# Reshaping a minibinder against a MarR family regulator

The target is a MarR family transcriptional regulator from Alphaproteobacteria: MINADILSLMGHTAMGTRLKRAGQMMQAAAQKWLEAQGCDLPSAQMPVIAALSFHGARTTGELAETLGIAQPGVSRLIAGMEKAGWVRSKADETDKRIRLITLSDAGAELAAKAERDYWPVIGRAVEQITTGLEGDFLAQLETLELRLSAGALDQALKEETLS

The starting binder is: SLVERVVEAARRYVRNLGDPGAKENFRRLREEFAAQFDDPALRKEFERIAVRGYFRLLEHAGTGRLEEELRRFEAALRALLAQ

Folding the sequences together gives this model.
Amino acid sequence: MINADILSLMGHTAMGTRLKRAGQMMQAAAQKWLEAQGCDLPSAQMPVIAALSFHGARTTGELAETLGIAQPGVSRLIAGMEKAGWVRSKADETDKRIRLITLSDAGAELAAKAERDYWPVIGRAVEQITTGLEGDFLAQLETLELRLSAGALDQALKEETLS
Amino acid sequence: SLVERVVEAARRYVRNLGDPGAKENFRRLREEFAAQFDDPALRKEFERIAVRGYFRLLEHAGTGRLEEELRRFEAALRALLAQ
Repeated sequence: MINADILSLMGHTAMGTRLKRAGQMMQAAAQKWLEAQGCDLPSAQMPVIAALSFHGARTTGELAETLGIAQPGVSRLIAGMEKAGWVRSKADETDKRIRLITLSDAGAELAAKAERDYWPVIGRAVEQITTGLEGDFLAQLETLELRLSAGALDQALKEETLS
Repeated sequence: SLVERVVEAARRYVRNLGDPGAKENFRRLREEFAAQFDDPALRKEFERIAVRGYFRLLEHAGTGRLEEELRRFEAALRALLAQ
């Protein structure tokens, strides 16, 4: 019996909170495993490492768009990563008002190690625990995110209010 | 074809992780592929296909499923070009 877990009993009303909880649980497990591997990078910073490794130099606006995070949040992540020595910023050669973010040498070494030793293992482990769920959970999550970005919930709430 | 070159570059990269030449070659060919699209929406869709494909290839680089994932990646690129 799931005692005192009201969120599991509230149906669709608590879906946002439950997704946040499940995401936090996954991030915590990945963080614990990474720490056991000798990697102390906070889980929130790993997507920035991946984006810069895959794409090369990016502005904070480009990172915000890629990561689906508001730009002030990306700027705070970048500031912390720069202080920790994982990334560097510099003015764009063409437009000095634009800041380009790149991996430092240490950040590039971390990305290479993550690519070999961390990301494939985490990906397969997550795939394993989502196998056997009805449907393709990862594809369903992507579809939900696209719908939310397009304002589908805002529209559905408006329709319910008018009815 | 450019599709075949991108797919071969991806294969070589995930089979030779840590080789800066393979990484750079894959990146260069992705940029060349993206340059085929004037429409920013198609460039964004290519970027999504490329990132998704790359991580699926990484997950399967050491398994018997790598060639299947490479064929899925190729099919997605060809479908994008057909638009």

The site is mostly helical. It includes the target's aromatic F54, H55 and W119 and its charged E65, E115, R116, R124, E127 and E142, and the binder meets it mainly with helix 3. Every structure and binding verdict here comes from computation, with no experiment behind it.

## 1. R56K and E59F

In binder helix 3, R56 has no stable partner, while E59 touches target G123 and R124 near the like-charged E127. Would R56K with E59F disrupt predicted binding?

Result: No, it enhances predicted binding, and this mutant becomes the running best. K56 forms a salt bridge with target E127, and F59 lies across W119, P120 and G123. Relieved repulsion and added nonpolar contact may both help.

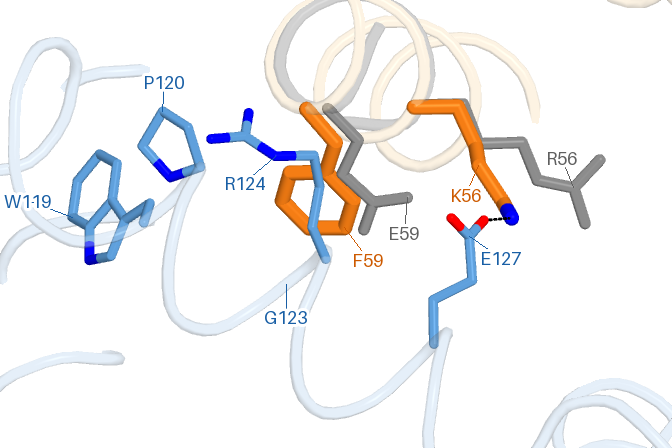
E59F and R56K beside target W119, P120, G123, R124 and E127, with old side chains gray, new ones orange and target residues blue. Only one of the repeated predictions is pictured each time, with dashes for its possible hydrogen bonds; some don't hold up in repeat predictions, and the text doesn't count them.

## 2. R30V and F59Q

Binder R30, in helix 2, rests against target F54 and hydrogen-bonds to its backbone; F59 covers target W119, P120 and G123. Is the R30V, F59Q mutant expected to keep, gain or lose binding?

Result: It is likely to lose binding. Q59 gains hydrogen bonds to target E127 and the G123 backbone, but V30 no longer reaches F54, which may be the greater cost.

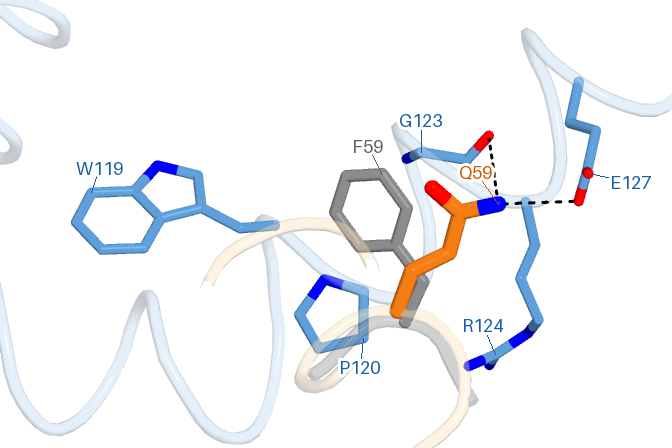
F59Q near target W119, G123, R124 and E127.

## 3. L58F and T63D

Binder L58 nestles against target E115, W119 and P120, and the loop residue T63 grazes target R124. Do L58F and T63D improve predicted binding?

Result: No, it is far worse. F58 retains only target E115, and D63 finds no partner. The rigid ring may suit this spot less well than leucine.

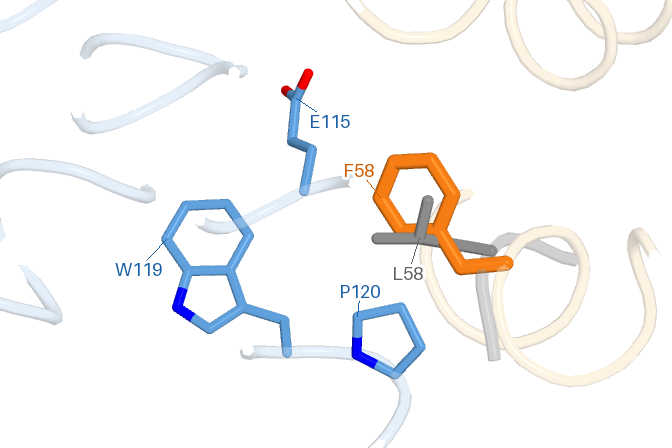
L58F beside target E115, W119 and P120.

## 4. R30K and L58I

Binder R30 holds target F54, and L58 meets target E115, W119 and P120. Would the conservative pair R30K and L58I disrupt predicted binding?

Result: Yes, severely. K30 touches target F54 without the backbone hydrogen bond, and I58 loses P120. Preserving charge and greasiness is apparently not enough; shape seems to matter too.

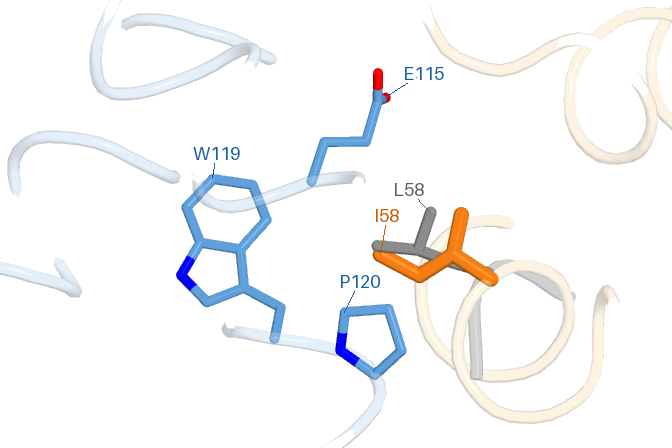
L58I beside target E115, W119 and P120.

## 5. V51M, G53A and F59Q

In binder helix 3, V51 touches target F54, G53 has no lasting contact, and F59 covers target W119, P120 and G123. Should we expect V51M, G53A and F59Q to keep, gain or lose binding?

Result: A gain is likely, making this the running best. M51 reaches target A50 as well as F54, and Q59 hydrogen-bonds to E127, though binder K56 loses its salt bridge. A53 makes no contact but may steady the helix. Since F59Q also appears in a losing mutant, its companions seem to matter.

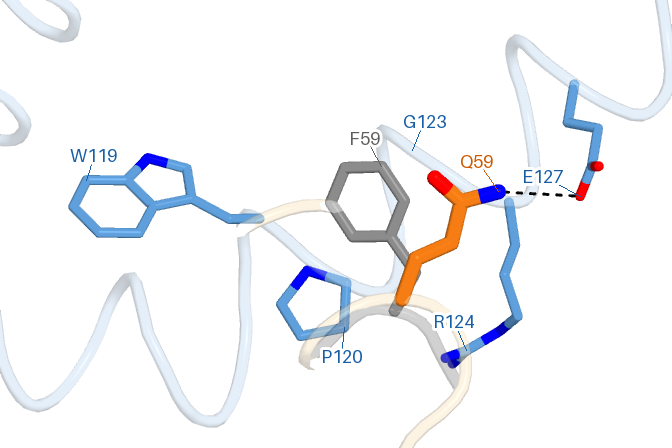
F59Q near target W119, G123, R124 and E127.

## 6. F26L, L58F and Q59L

Binder F26, in helix 2, brushes target F54; L58 touches target E115, and Q59 hydrogen-bonds to target R124 and E127. Do F26L, L58F and Q59L strengthen predicted binding?

Result: No, it falls sharply. L26 loses touch, F58 stays against target E115, and L59 meets G123 and R124 without hydrogen bonds. Losing those bonds may contribute, as may the bulkier ring at 58.

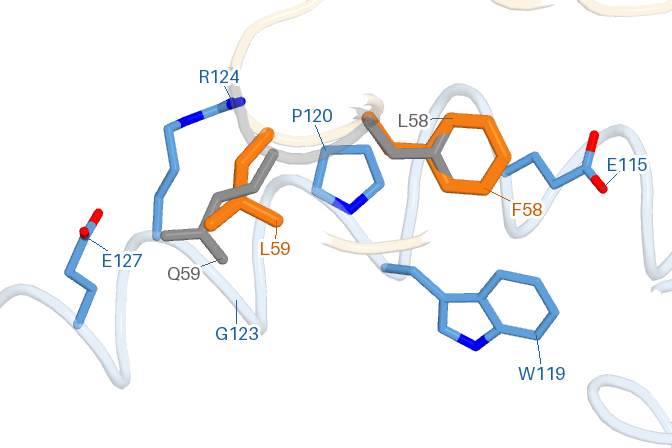
Q59L and L58F among target E115, W119, R124 and E127.

## 7. R30K, F55Y and R65Q

Binder R30 grips target F54, F55 leans on target W119, and R65, in helix 4, pairs with target E127. Would R30K, F55Y and R65Q disrupt predicted binding?

Result: Yes, greatly. K30 keeps the backbone hydrogen bond this time, and Y55 still meets target W119. Neutral Q65 gives up the salt bridge, the most visible loss, although the tyrosine hydroxyl could also cost something.

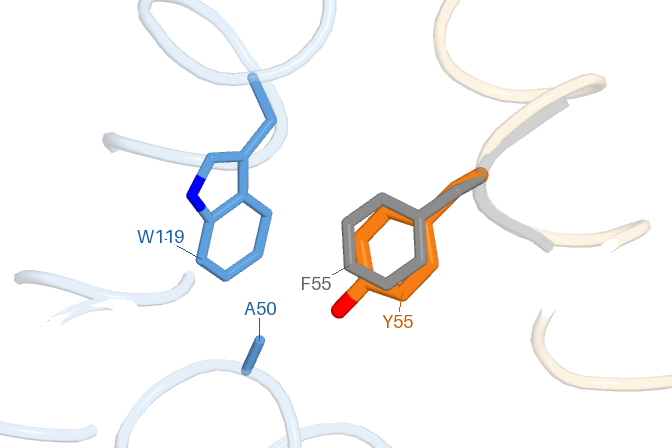
F55Y beside target A50 and W119.

## 8. K44N, Y54E and Q59L

Along binder helix 3, K44 pairs with target E65, Y54 touches target F54 and hydrogen-bonds to E115, and Q59 bonds to target R124 and E127. Is binding expected to hold, rise or fall with K44N, Y54E and Q59L?

Result: It is expected to fall steeply. The mutant cannot be placed reliably on the target, so its contacts are unknown. Plausibly, removing polar links while putting an acid near target E115 is too much.

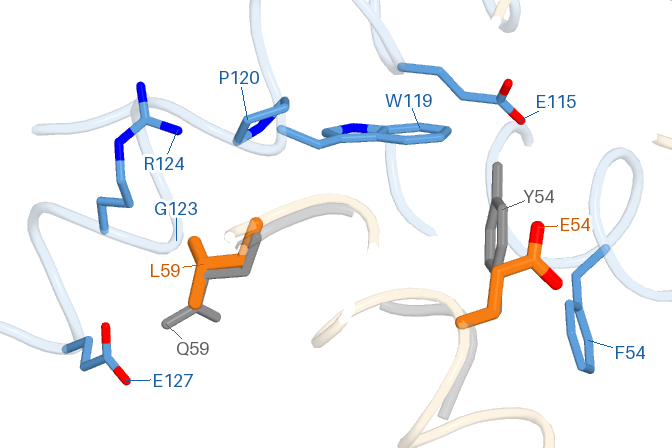
Q59L and Y54E with target F54, E115, R124 and E127.

## 9. R27K and K44R

Binder R27, in helix 2, skims target F54 and H55, while K44 forms a salt bridge with target E65. Do R27K and K44R improve predicted binding?

Result: No, it stays about the same, and the running best stands. R44 preserves the bridge, and K27 only grazes target H55 and G56. Either positive side chain seems adequate at these positions.

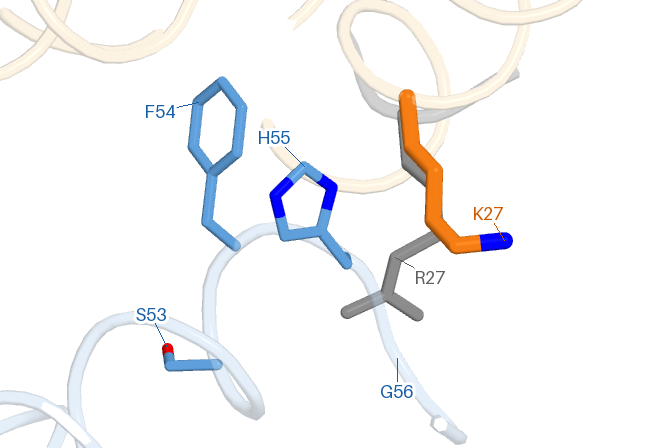
R27K near target S53, F54, H55 and G56.

## 10. Y13F and K56F

Binder Y13, in helix 1, lies against target E115 and hydrogen-bonds to it; K56 now only brushes target L138. Would Y13F with K56F disrupt predicted binding?

Result: No, predicted binding improves, and the running best takes both replacements. F56 settles against target L138, a suitably nonpolar partner. F13 still touches target E115, and binder K23 gains a salt bridge there, perhaps compensating for the lost hydrogen bond.

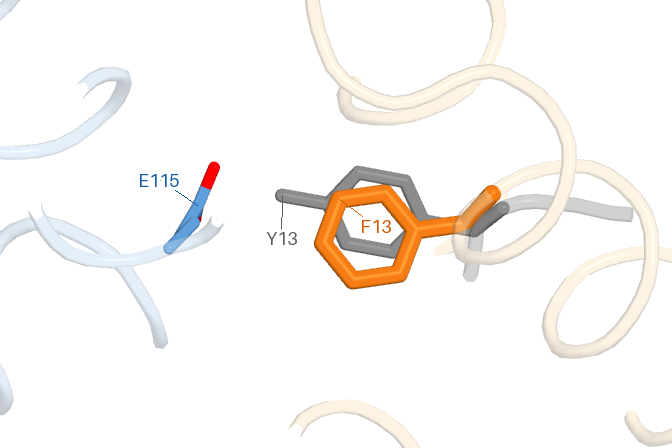
Y13F beside target E115.

## 11. R52L and Q59R

Binder R52 forms a salt bridge with target E142, and Q59 hydrogen-bonds to target E127. Is the R52L, Q59R mutant likely to keep, gain or lose binding?

Result: It is likely to lose binding. L52 has no partner, and R59 pairs with target E127 while binder R65 lets go of it. The new bridge seems merely to displace an old one, leaving the loss at E142 uncompensated.

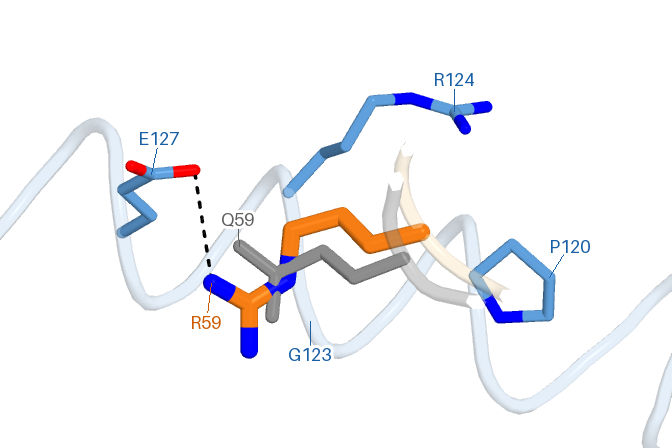
Q59R near target P120, G123, R124 and E127.

## 12. G18D and A50I

Binder G18, in a loop, grazes target R116, and binder A50 sits against target F54. Do G18D and A50I raise predicted binding?

Result: No, it is much weaker. D18 forms no salt bridge, and I50 still touches target F54. The contacts explain little; crowding at 50 or lost glycine flexibility are possibilities.

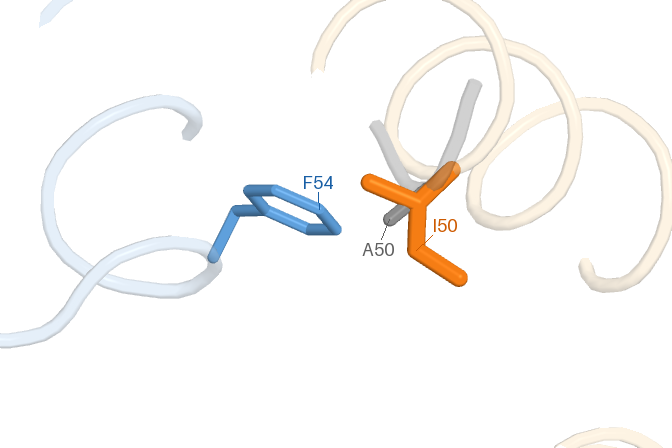
A50I beside target F54.

## 13. A50T, F55L and L58F

Binder A50 meets target F54, F55 touches target A50 and W119, and L58 meets target E115. Would A50T, F55L and L58F disrupt predicted binding?

Result: Yes, badly. T50 keeps its contact and F58 adds target W119, but the smaller L55 loses its partners. A ring at 58 apparently cannot stand in for one at 55.

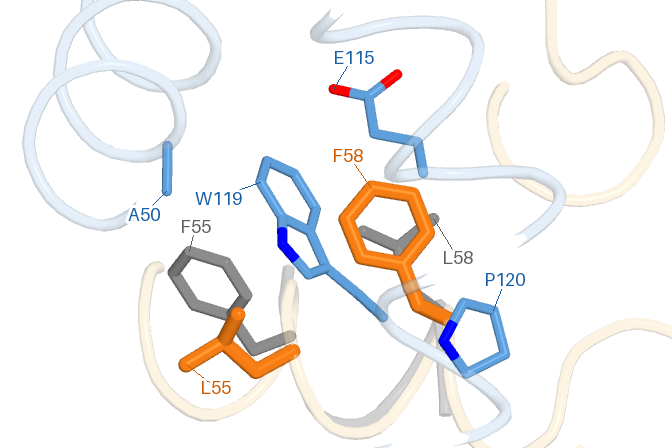
L58F and F55L near target A50, E115, W119 and P120.

## 14. L17M, K23A and Q59D

The binder's loop residue L17 touches target R116, K23 in helix 2 links target S53 and E115, and Q59 bonds to target E127. With L17M, K23A and Q59D, is binding expected to hold, rise or fall?

Result: A large fall is expected. M17 makes only glancing contact, A23 reaches nothing, and D59 loses the hydrogen bond to target E127. Removing a positive charge and adding a negative one probably suits this acidic surface poorly.

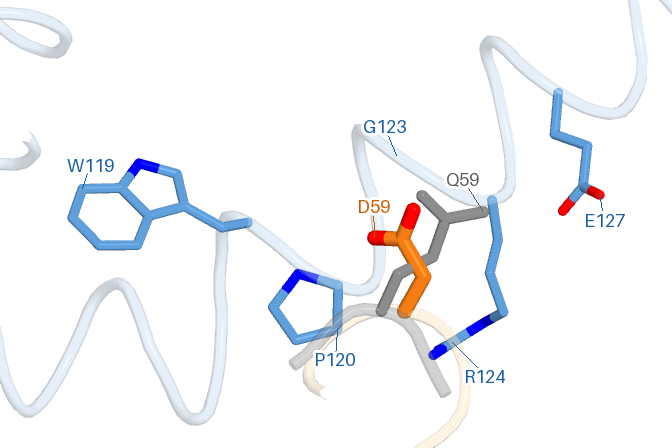
Q59D near target G123, R124 and E127.

## 15. F13W, R30A and Y54L

Binder F13 touches target E115, R30 holds target F54, and Y54 lies against target F54 while hydrogen-bonding to S53 and E115. Do F13W, R30A and Y54L improve predicted binding?

Result: No, it drops a long way. W13 keeps its contact, but A30 loses the target and L54 retains only F54. The missing hydrogen bonds are a plausible cause.

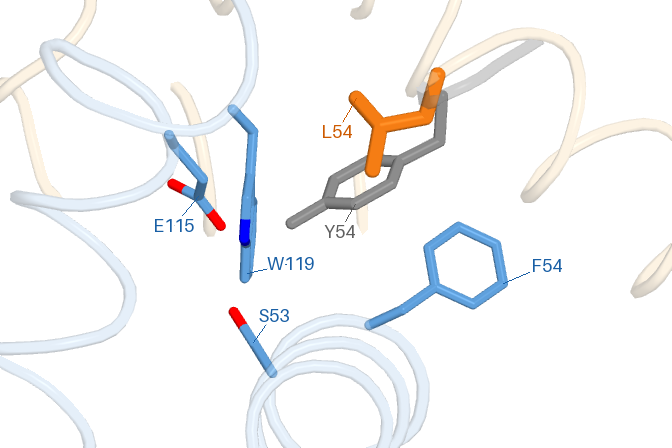
Y54L among target S53, F54, E115 and W119.

## 16. L17A, G18R and A50Y

Binder L17 rests on target R116, G18 skims it, and binder A50 meets target F54. Would L17A, G18R and A50Y disrupt predicted binding?

Result: Yes, severely. A17 loses contact, and R18 brings its positive charge against target R116, probably causing repulsion. Y50 still touches target F54 but may be too bulky.

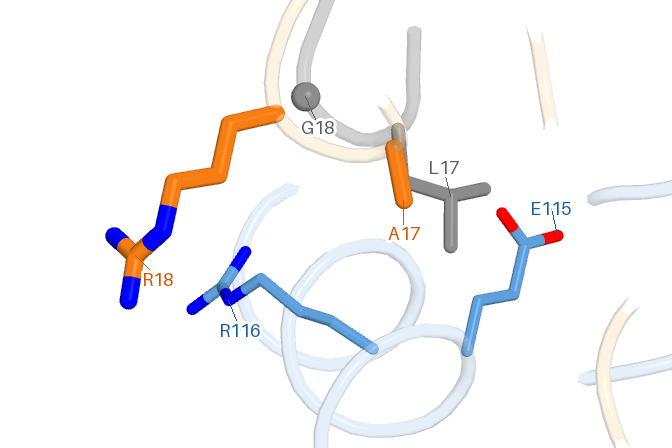
G18R and L17A near target E115 and R116.

## What this target favors

The best design overall is mutant 10, with far better predicted binding than the start. It carries Y13F, V51M, G53A, R56F and E59Q: SLVERVVEAARRFVRNLGDPGAKENFRRLREEFAAQFDDPALRKEFERIAMRAYFFLLQHAGTGRLEEELRRFEAALRALLAQ

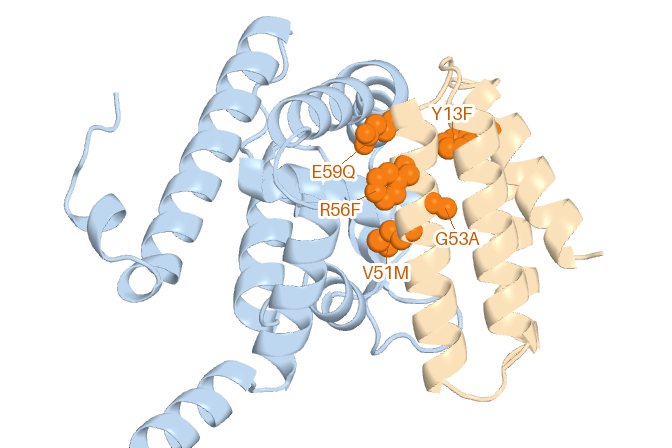
The whole final complex, with the target pale blue, the binder pale orange and side chains that differ from the start as orange spheres.

Because replacements always come in groups, lessons about single positions remain inferences. Around target F54, the predictions favor binder arginine at 30, small alanine at 50, methionine at 51 and tyrosine at 54, which also bonds to target S53 and E115. They favor phenylalanine at binder 55 against target W119 and at 56 against L138, with leucine at 58 and phenylalanine at 13 beside E115. Binder L17 covers target R116, and E47 bonds to target H55.

The target's acids call for positive partners: binder K23 for E115, lysine or arginine at 44 for E65, R52 for E142 and R65 for E127. Neutral glutamine at binder 59 also bonds to target E127.

The predictions argue against removing those salt bridges, placing acids at binder 54 or 59, enlarging binder 50, charging 18, or replacing R30, F55 or L58, even with close relatives.